Interviewer: The target is NADH dehydrogenase [ubiquinone] 1 beta subcomplex subunit 7, from fungi, and the sequence used may be one domain of it.
Target sequence: MSVPATQATESEMAKARLPIEYRDVCSKMLISLNKCRGETFYLPWKCENERHEYEKCQYDDFKRRAAAKKAQDEE
Starting minibinder: NNSKSTKIKILIIGLIEQIEKIIELQQKLNELEKKNKKGKKDDDEQEKIQFLIKLEIKEQILVIAQIIQEIKEEVEEDD

A model of the two together, with the target as the first chain:
């Protein structure tokens, strides 16, 4: 059972009430980001470190998925 | 009583700031899309920037839902 360090456990996702669409390999970082935003009154210039980590994870995952889909379509 | 009212007020302020951020992000995305038509050599970097802006907009929508949920819970306790 290999769960990336960026993915939240089932318990963490349930506690955060993440929608199914957000329950991916980056979910731990999203939970941290949402918690930080709540603590800083959702100000857009706060939580930049958490936002950067989450968005980097999502972009890397997006590129990974795009490469896999491209390979699938060519076969 | 005052603590609960203050918390609701802070949540509403956060909600307003979040909505204003979404508007700013959408405007920034529109501007980048206009500039993108000038054949940038760095298309990969611009694609990444636009992706991240779109992703942040999606994040803000989720956060807005969380703020609304917190407000509902505070109002329920006020009963």
């Amino acid at each position: 059972m290999s769960v990336p360090a960026t993915q939240a456990t089932e318990s963490e996702m349930a506690k955060a009430r993440l929608p199914i669409e957000y329950r991916d390999v980056c979910s731990k970082m999203l939970i941290s980001l949402n918690k930080c935003r709540g603590e800083t009154f959702y100000l857009p210039w706060k939580c930049e470190n958490e936002r950067h980590e989450y968005e980097k994870c999502q972009y890397d995952d997006f590129k990974r998925r795009a490469a896999a889909k491209k390979a699938q379509d060519e076969e | 009583n005052n603590s609960k009212s203050t918390k609701i007020k802070i949540l509403i302020i956060g909600l307003i700031e979040q909505i204003e951020k979404i508007i700013e992000l959408q405007q920034k995305l529109n501007e980048l899309e206009k500039k993108n038509k000038k054949g940038k050599k760095d298309d990969d970097e611009q694609e990444k920037i636009q992706f991240l802006i779109k992703l942040e907009i999606k994040e803000q929508i989720l956060v807005i839902a969380q703020i609304i949920q917190e407000i509902k819970e505070e109002v329920e306790e006020d009963d």
Every structure and outcome discussed here is computed by a structure prediction model, with no experiment behind it, so whether any of these designs really binds is unknown. Does the first mutant, with Asp44 to Asn and Leu55 to Asn, compromise binding relative to the parent sequence?

Designer: No, it is predicted to match it, so the parent sequence stays as it is. Both positions are on the binder's helix 2. Asp44 only grazes the target's Tyr59, and Asn44 has no lasting contact. Leu55 lies against Tyr54, Glu55 and Gln58 of the target, while Asn55 keeps only Gln58. Elsewhere, the binder's Lys7 picks up Phe41. Perhaps the contacts lost at 55 are worth little, since a polar side chain is tolerated there.

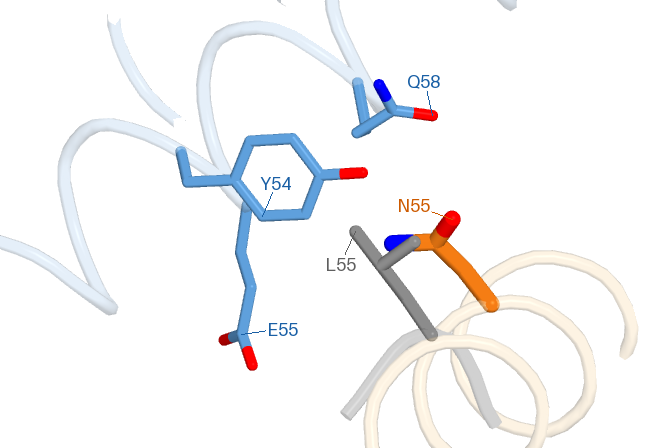
Close-up of Leu55 to Asn, with the old side chain in gray, the new one in orange, and target residues Tyr54, Glu55 and Gln58 in blue. Only one of the repeated predictions is pictured each time, with dashes for its possible hydrogen bonds; only those that persist from model to model count as bonds in the text.

Interviewer: Next is Gly14 to Ser. Does that mutation cost us anything in binding to the target?

Designer: No, it is predicted to gain binding, and Ser14 is carried forward in a new parent sequence. Position 14 is on helix 1. Glycine has no side chain and makes no steady contact with the target. The serine side chain hydrogen-bonds to the backbone of the target's Phe41 and touches Tyr42. The binder's Lys7 now meets Phe41, and its Glu17 meets Pro44. The likely reason is that a small polar group can satisfy exposed backbone where glycine offers nothing.

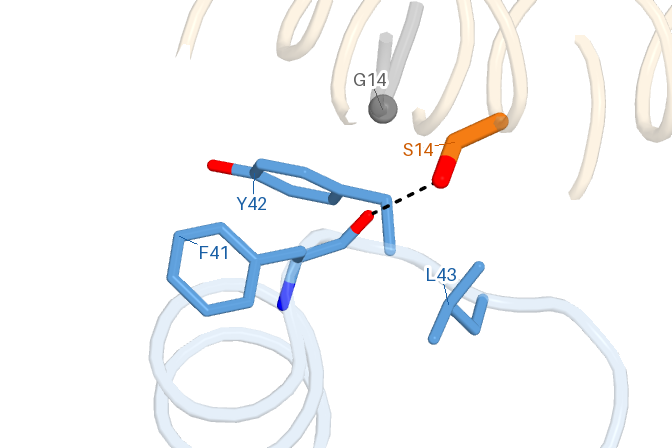
Close-up of Gly14 to Ser, with target residues Phe41, Tyr42 and Leu43.

Interviewer: What is the expected binding outcome of Phe51 to His, relative to the parent sequence?

Designer: Likely impaired, so Phe51 stays. On helix 2, Phe51 lies against the target's Gln58, Tyr59 and Phe62. His51 keeps only Phe62. Leu52 of the binder picks up Tyr59, but Glu47 lets go of Phe62. Histidine is smaller and more polar than phenylalanine, which probably suits this largely aromatic patch less well.

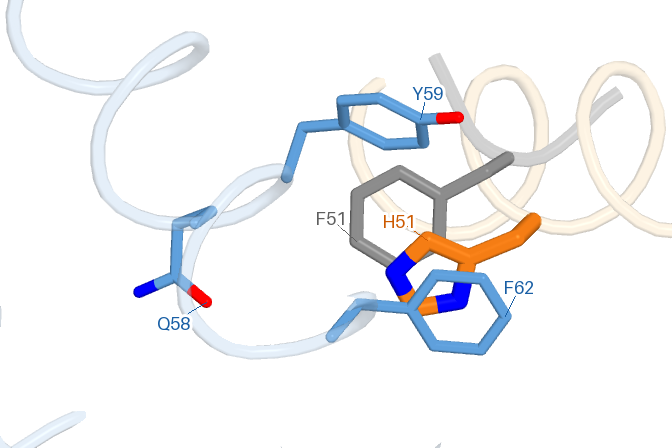
Close-up of Phe51 to His, with target residues Gln58, Tyr59 and Phe62.

Interviewer: One position along, does Leu52 to Asn compromise binding relative to the parent sequence?

Designer: No, the prediction is a match, and the parent sequence is unchanged. Leu52 has only a marginal contact with the target's Glu55. Asn52 is just as marginal, brushing Glu55 and Tyr59. With so little contact at stake, swapping a greasy side chain for a polar one plausibly changes little.

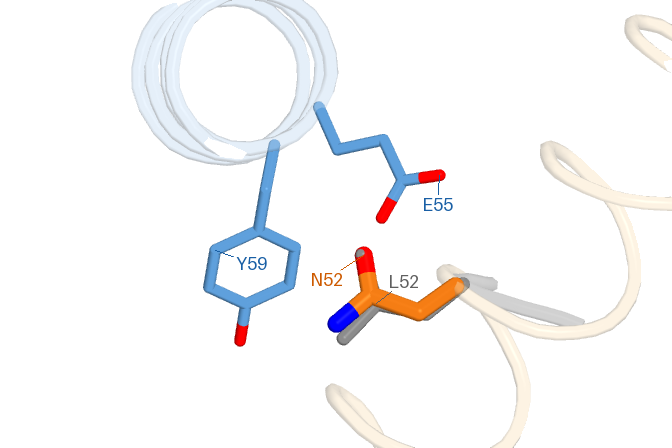
Close-up of Leu52 to Asn, with target residues Glu55 and Tyr59.

Interviewer: Does Leu62 to Met cost us anything in binding to the target?

Designer: No cost is predicted; binding holds, and Leu62 remains in the parent sequence. This helix 2 residue sits against the target's Tyr22 and Leu30, and Met62 touches the same pair. Both side chains are nonpolar and similar in size, which probably explains the tie.

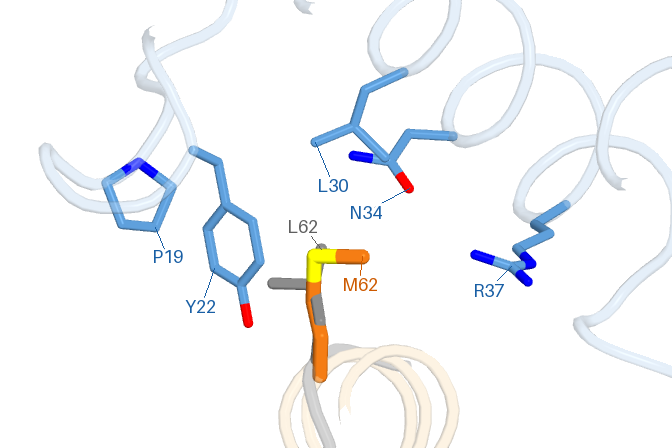
Close-up of Leu62 to Met, with target residues Pro19, Tyr22, Leu30, Asn34 and Arg37.

Interviewer: The next mutant combines Ile10 to Leu, Glu17 to Gln, Glu56 to Asp and Glu70 to Tyr. What is its expected binding outcome?

Designer: Likely comparable to the parent sequence, so none of the four is carried forward. On helix 1, residue 10 stays against the target's Phe41 and residue 17 against Pro44. On helix 2, residue 56 still places a negative charge near the target's Glu55, and residue 70 still touches Tyr42. Leu11 gains contact with Phe41, and the Ser14 side chain gains a hydrogen bond to the backbone of Tyr42. The old contacts all survive, which fits a tie, though opposing effects could be hidden in the group.

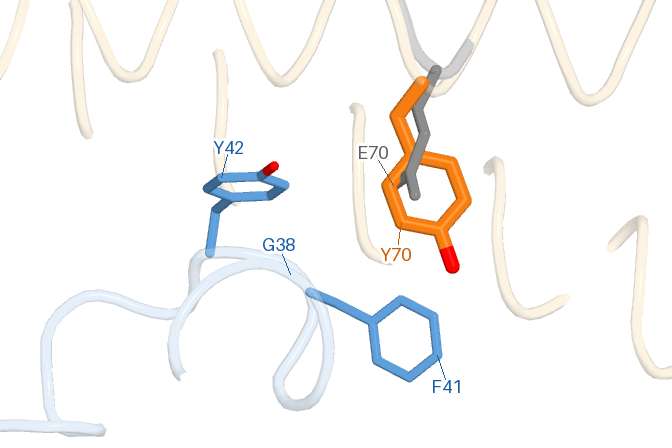
Close-up of Glu70 to Tyr, with target residues Gly38, Phe41 and Tyr42.

Interviewer: Now a pair, Glu17 to Leu with Leu62 to Tyr. Does it compromise binding relative to the parent sequence?

Designer: No, it is a predicted improvement, and both mutations enter the new parent sequence. Leu17 keeps Pro44 of the target and adds Trp45. Tyr62 keeps Tyr22 and Leu30, adds Pro19, and hydrogen-bonds to Asn34. One contact goes: the backbone of the binder's Lys58 no longer hydrogen-bonds to Tyr22. Tyrosine may suit position 62 because it is both aromatic and able to hydrogen-bond, but the two mutations arrive together and their shares can't be separated.

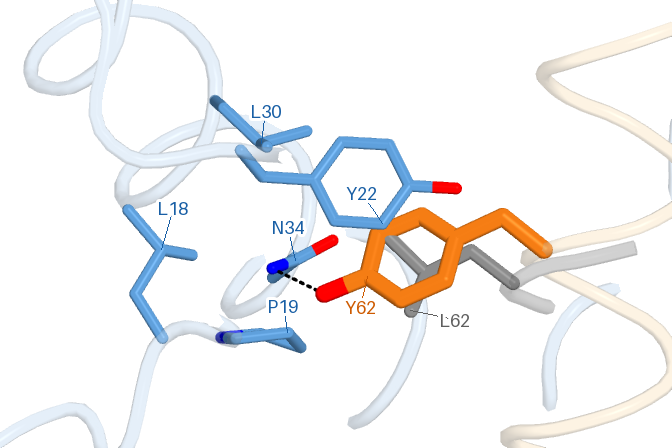
Close-up of Leu62 to Tyr, with target residues Leu18, Pro19, Tyr22, Leu30 and Asn34.

Interviewer: Does pairing Lys7 to Phe with Tyr62 to Trp cost us anything?

Designer: Yes, binding is predicted to be lost, so Lys7 and Tyr62 stay. Phe7 touches the target's Phe41, just as Lys7 does. Trp62 keeps Pro19, Tyr22 and Leu30 and adds Leu18, but gives up the hydrogen bond to Asn34. Glu70 of the binder also gains Tyr42. The missing hydrogen bond is one plausible reason, though the Lys7 mutation may share the blame.

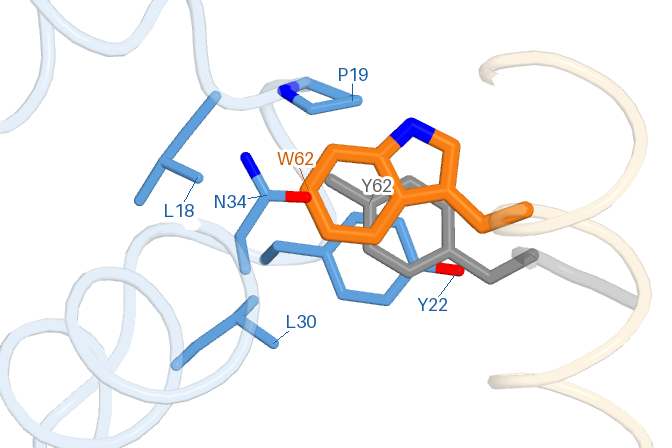
Close-up of Tyr62 to Trp, with target residues Leu18, Pro19, Tyr22, Leu30 and Asn34.

Interviewer: What is the expected outcome of Ile10 to Met, Glu47 to Ala, Leu55 to Phe and Tyr62 to Ala together?

Designer: Likely impaired, and by a large margin; the parent sequence stands. Met10 keeps the target's Phe41, and Phe55 even adds Tyr54 to Glu55 and Gln58. But Ala47 loses a salt bridge with Lys63 and contact with Phe62, while Ala62 merely grazes Tyr22. The binder's Gln66 also loses its hydrogen bond to Asn34. Cutting two side chains down to alanine probably removes more than the larger Phe55 returns, but the group doesn't say which mutation hurts most.

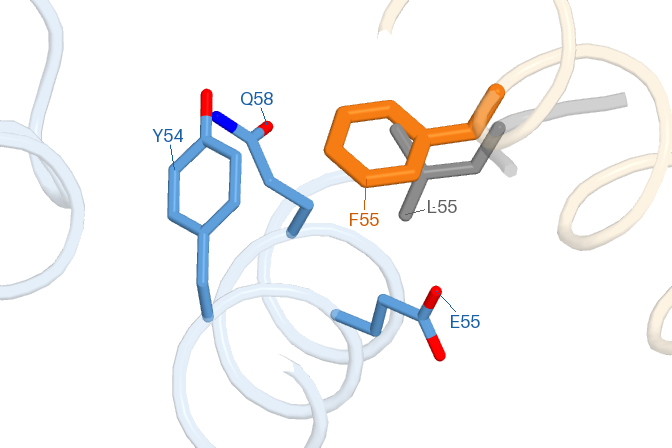
Close-up of Leu55 to Phe, with target residues Tyr54, Glu55 and Gln58.

Interviewer: Does Lys48 to Arg with Phe51 to Tyr compromise binding relative to the parent sequence?

Designer: No, the mutant is predicted to match it, and the parent sequence keeps Lys48 and Phe51. Arg48 stays against the target's Tyr59. Tyr51 keeps Tyr59 and Phe62, and its side chain hydrogen-bonds to the backbone of Gln58. Glu47 loses Phe62. Both swaps preserve character, one positive charge for another and one aromatic ring for another, which may be why binding holds.

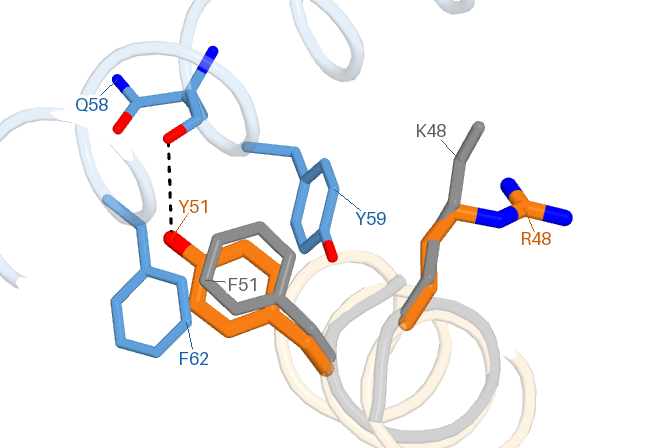
Close-up of Phe51 to Tyr and Lys48 to Arg, with target residues Gln58, Tyr59 and Phe62.

Interviewer: Does Leu11 to Ala with Lys48 to Glu cost us anything in binding to the target?

Designer: Yes, a loss is predicted, and neither mutation is kept. Leu11, on helix 1, touches the target's Tyr42; Ala11 has no steady contact. Glu48 still reaches Tyr59, but with its charge reversed. Lys7 also comes away from Phe41. The shorter side chain at 11 is a likely contributor, though the charge change can't be ruled out.

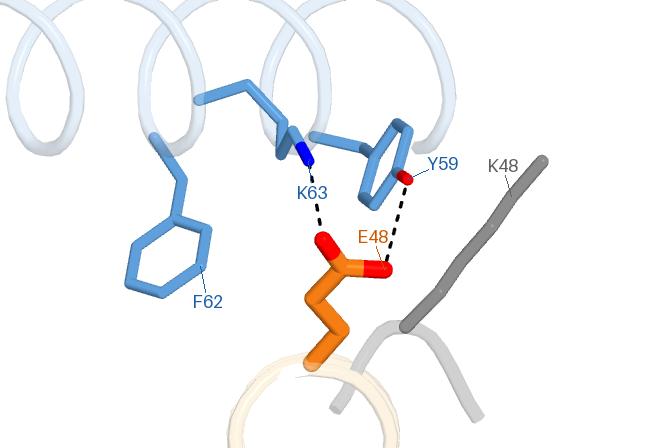
Close-up of Lys48 to Glu, with target residues Tyr59, Phe62 and Lys63.

Interviewer: What is the expected binding outcome of Glu56 to Arg?

Designer: Likely comparable to the parent sequence, which keeps Glu56. The glutamate forms a salt bridge with the target's Arg51 but sits near the like-charged Glu55. Arg56 reverses this, pairing with Glu55 and sitting near Arg51. Leu11 also gains Phe41. With both charges on the target within reach, either sign finds one partner and one repulsion, which probably balances out.

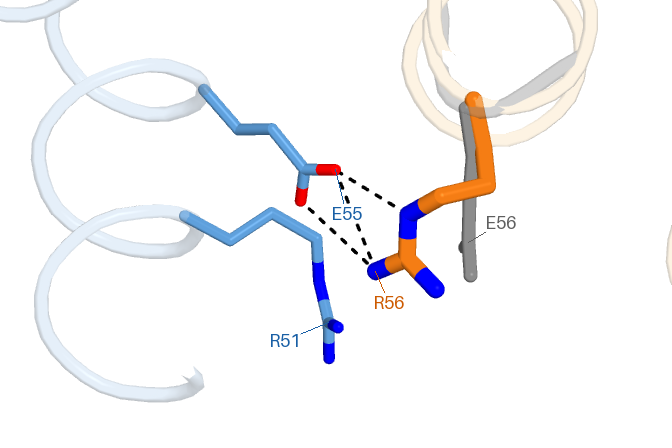
Close-up of Glu56 to Arg, with target residues Arg51 and Glu55.

Interviewer: Does Ile67 to Phe compromise binding relative to the parent sequence?

Designer: Yes, the prediction is a large loss, so Ile67 stays. On helix 2, Ile67 rests against the target's Tyr42. Phe67 keeps that contact and adds Phe41, yet Leu11 and Ser14 both lose Tyr42, and Gln66 loses its hydrogen bond to Asn34. The larger ring probably crowds out its neighbors, so its own extra contact is a poor guide.

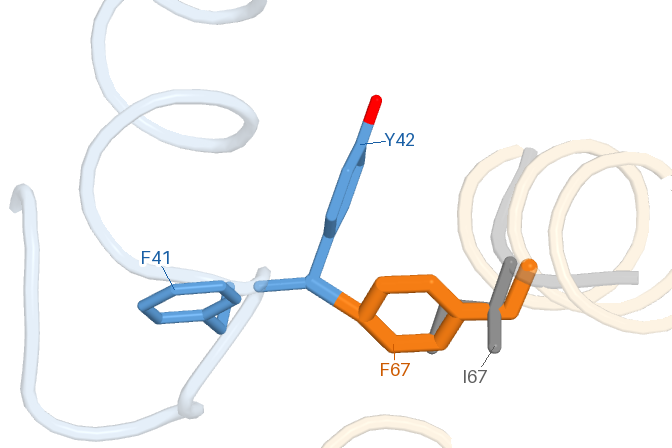
Close-up of Ile67 to Phe, with target residues Phe41 and Tyr42.

Interviewer: Another group: Lys7 to Arg, Gln18 to Asn, Lys40 to Pro and Glu70 to Ala. Does it cost us anything?

Designer: No, it is predicted to gain binding, and all four mutations are carried into the new parent sequence. Arg7 keeps the target's Phe41, and the Asn18 side chain keeps the hydrogen bond to the backbone of Tyr42 that Gln18 makes. Residue 40, in the loop, has no steady target contact before or after. Ala70 gives up a hydrogen bond to Tyr42. Meanwhile Leu11 gains Phe41, and the Ser14 side chain gains hydrogen bonds to the backbone of Tyr42 and Leu43. Those gains may outweigh the loss at 70, but the contacts don't show which mutation is responsible.

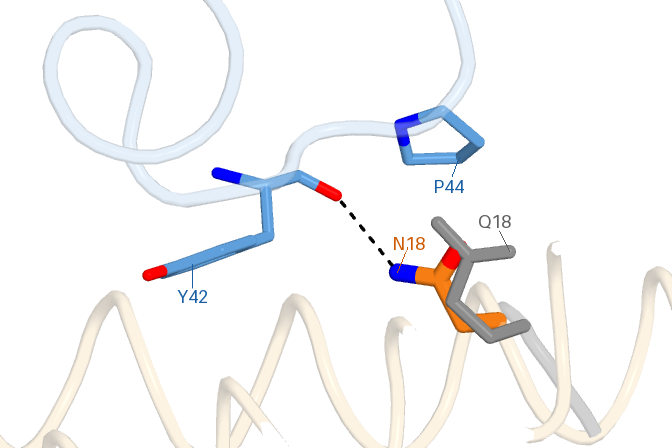
Close-up of Gln18 to Asn, with target residues Tyr42 and Pro44.

Interviewer: What is the expected outcome of Glu56 to Arg combined with Ile67 to Thr?

Designer: Likely comparable to the parent sequence, which is left unchanged. Arg56 again trades the salt bridge with the target's Arg51 for one with Glu55. Thr67 still touches Tyr42. Ser14 exchanges its hydrogen bond to the backbone of Tyr42 for looser contact with Tyr42 and Leu43. Threonine is smaller than isoleucine, so it probably fits without crowding, as phenylalanine seems not to.

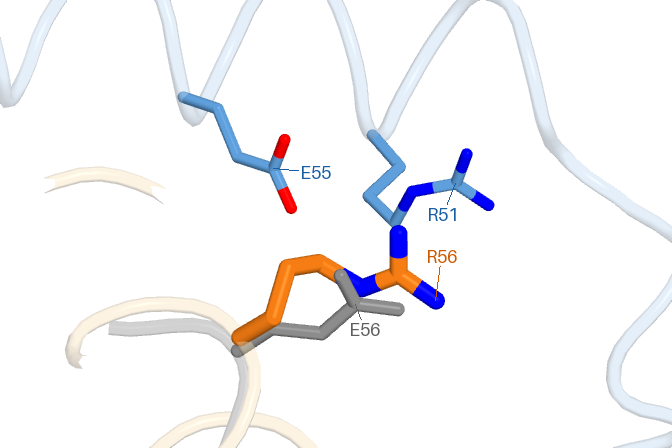
Close-up of Glu56 to Arg, with target residues Arg51 and Glu55.

Interviewer: Does Glu56 to Trp with Glu59 to Gly compromise binding relative to the parent sequence?

Designer: Yes, heavily, according to the prediction, and both glutamates stay. Trp56 touches the target's Arg51 and Glu55 and hydrogen-bonds to Glu55, but the salt bridge with Arg51 is gone. Gly59 loses a salt bridge with Arg37 and contact with Tyr54 and Glu55. The whole binder shifts, and Arg7, Leu11 and Ser14 all lose contacts with Phe41. Losing two negative charges beside target arginines is a plausible cause, though the pair can't be split.

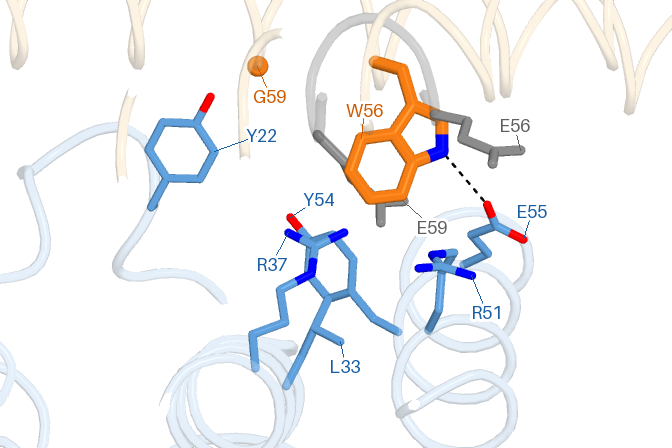
Close-up of Glu56 to Trp and Glu59 to Gly, with target residues Tyr22, Leu33, Arg37, Arg51, Tyr54 and Glu55.

Interviewer: Does the mutant with Phe51 to Met, Leu52 to Ile, Glu59 to Ser and Gln66 to Ile cost us anything?

Designer: Yes, a large loss is predicted, and none of the four is kept. Met51 holds only the target's Phe62, and Ile52 swaps Glu55 for a glancing touch on Tyr59. Ser59 has a hydrogen bond to Arg37 in place of the salt bridge. Ile66 keeps Tyr42 but loses the hydrogen bond to Asn34. Leu55 loses Glu55 and Gln58 as well. The damage is probably shared, since aromatic, charged and polar contacts all weaken together.

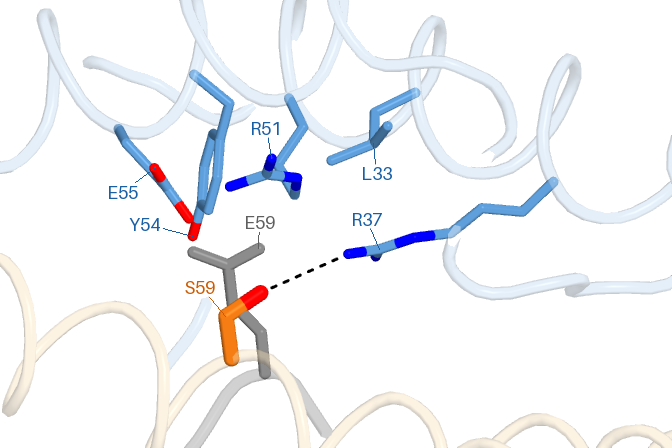
Close-up of Glu59 to Ser, with target residues Leu33, Arg37, Arg51, Tyr54 and Glu55.

Interviewer: What is the expected binding outcome of Leu55 to Ile with Tyr62 to His?

Designer: Likely impaired relative to the parent sequence, which keeps Leu55 and Tyr62. Ile55 only skims the target's Glu55 and loses Gln58. His62 keeps Pro19 and Tyr22 but loses Leu30 and the hydrogen bond to Asn34. Histidine's smaller ring may reach less of this pocket, though Ile55 could also contribute.

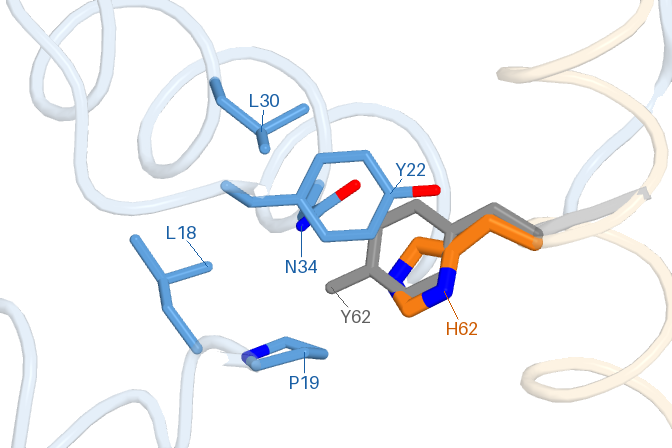
Close-up of Tyr62 to His, with target residues Leu18, Pro19, Tyr22, Leu30 and Asn34.

Interviewer: And Leu11 to Val with Glu59 to Val: does that compromise binding relative to the parent sequence?

Designer: Yes, it is predicted to, and the parent sequence stands. Val11 barely reaches the target's Phe41 and loses Tyr42. Val59 keeps Tyr54 but not the salt bridge with Arg37. Ser14 also loses its hydrogen bonds to the backbone of Tyr42 and Leu43. An uncharged side chain can't pair with Arg37, which is a likely part of the loss, alongside the shorter residue 11.

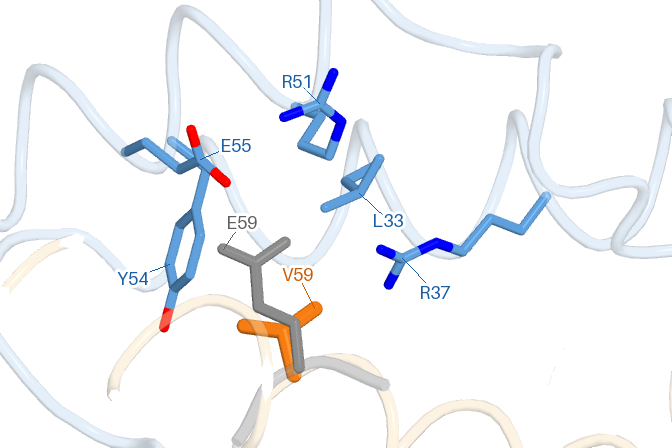
Close-up of Glu59 to Val, with target residues Leu33, Arg37, Arg51, Tyr54 and Glu55.

Interviewer: Which design is the overall best, then?

Designer: The last parent sequence, predicted to be far better than the starting design. It carries Arg7, Ser14, Leu17, Asn18, Pro40, Tyr62 and Ala70.
Final design: NNSKSTRIKILIISLILNIEKIIELQQKLNELEKKNKKGPKDDDEQEKIQFLIKLEIKEQIYVIAQIIQAIKEEVEEDD

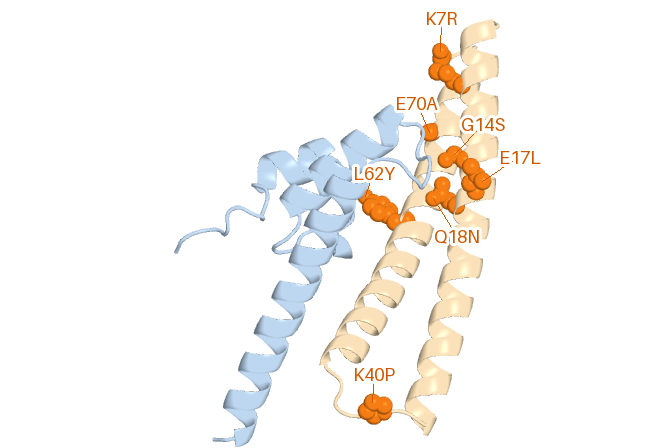
The whole final complex, with the target in pale blue, the binder in pale orange, and the side chains that differ from the start as orange spheres.

Interviewer: What does this target want from a binder?

Designer: The predictions favor two helices with different jobs. Helix 1 covers the target's loop from Phe41 to Trp45. Serine at 14 is the clearest lesson, because it beats glycine on its own. Nonpolar side chains suit 10 and 11, and shortening Leu11 appears only in weaker mutants. Leu17 and Asn18 belong to improved mutants, but neither is tested alone.

Helix 2 carries the rest. Position 51 favors an aromatic ring: Tyr holds alongside Arg48, while His alone is worse. Position 62 favors Tyr, which can touch Pro19, Tyr22 and Leu30 and hydrogen-bond to Asn34; Trp, Ala and His all appear in weaker mutants, always with other mutations. Position 59 favors Glu, facing Arg37, since Gly, Ser and Val all come with losses, though again never alone. Position 67 favors a modest side chain such as Ile or Thr and should avoid Phe.

Some positions are forgiving. Residue 56 accepts Glu or Arg, and residue 52 accepts Asn. Above all, the predictions warn against judging a mutation by its own contacts: Phe67 gains one and still costs its neighbors theirs.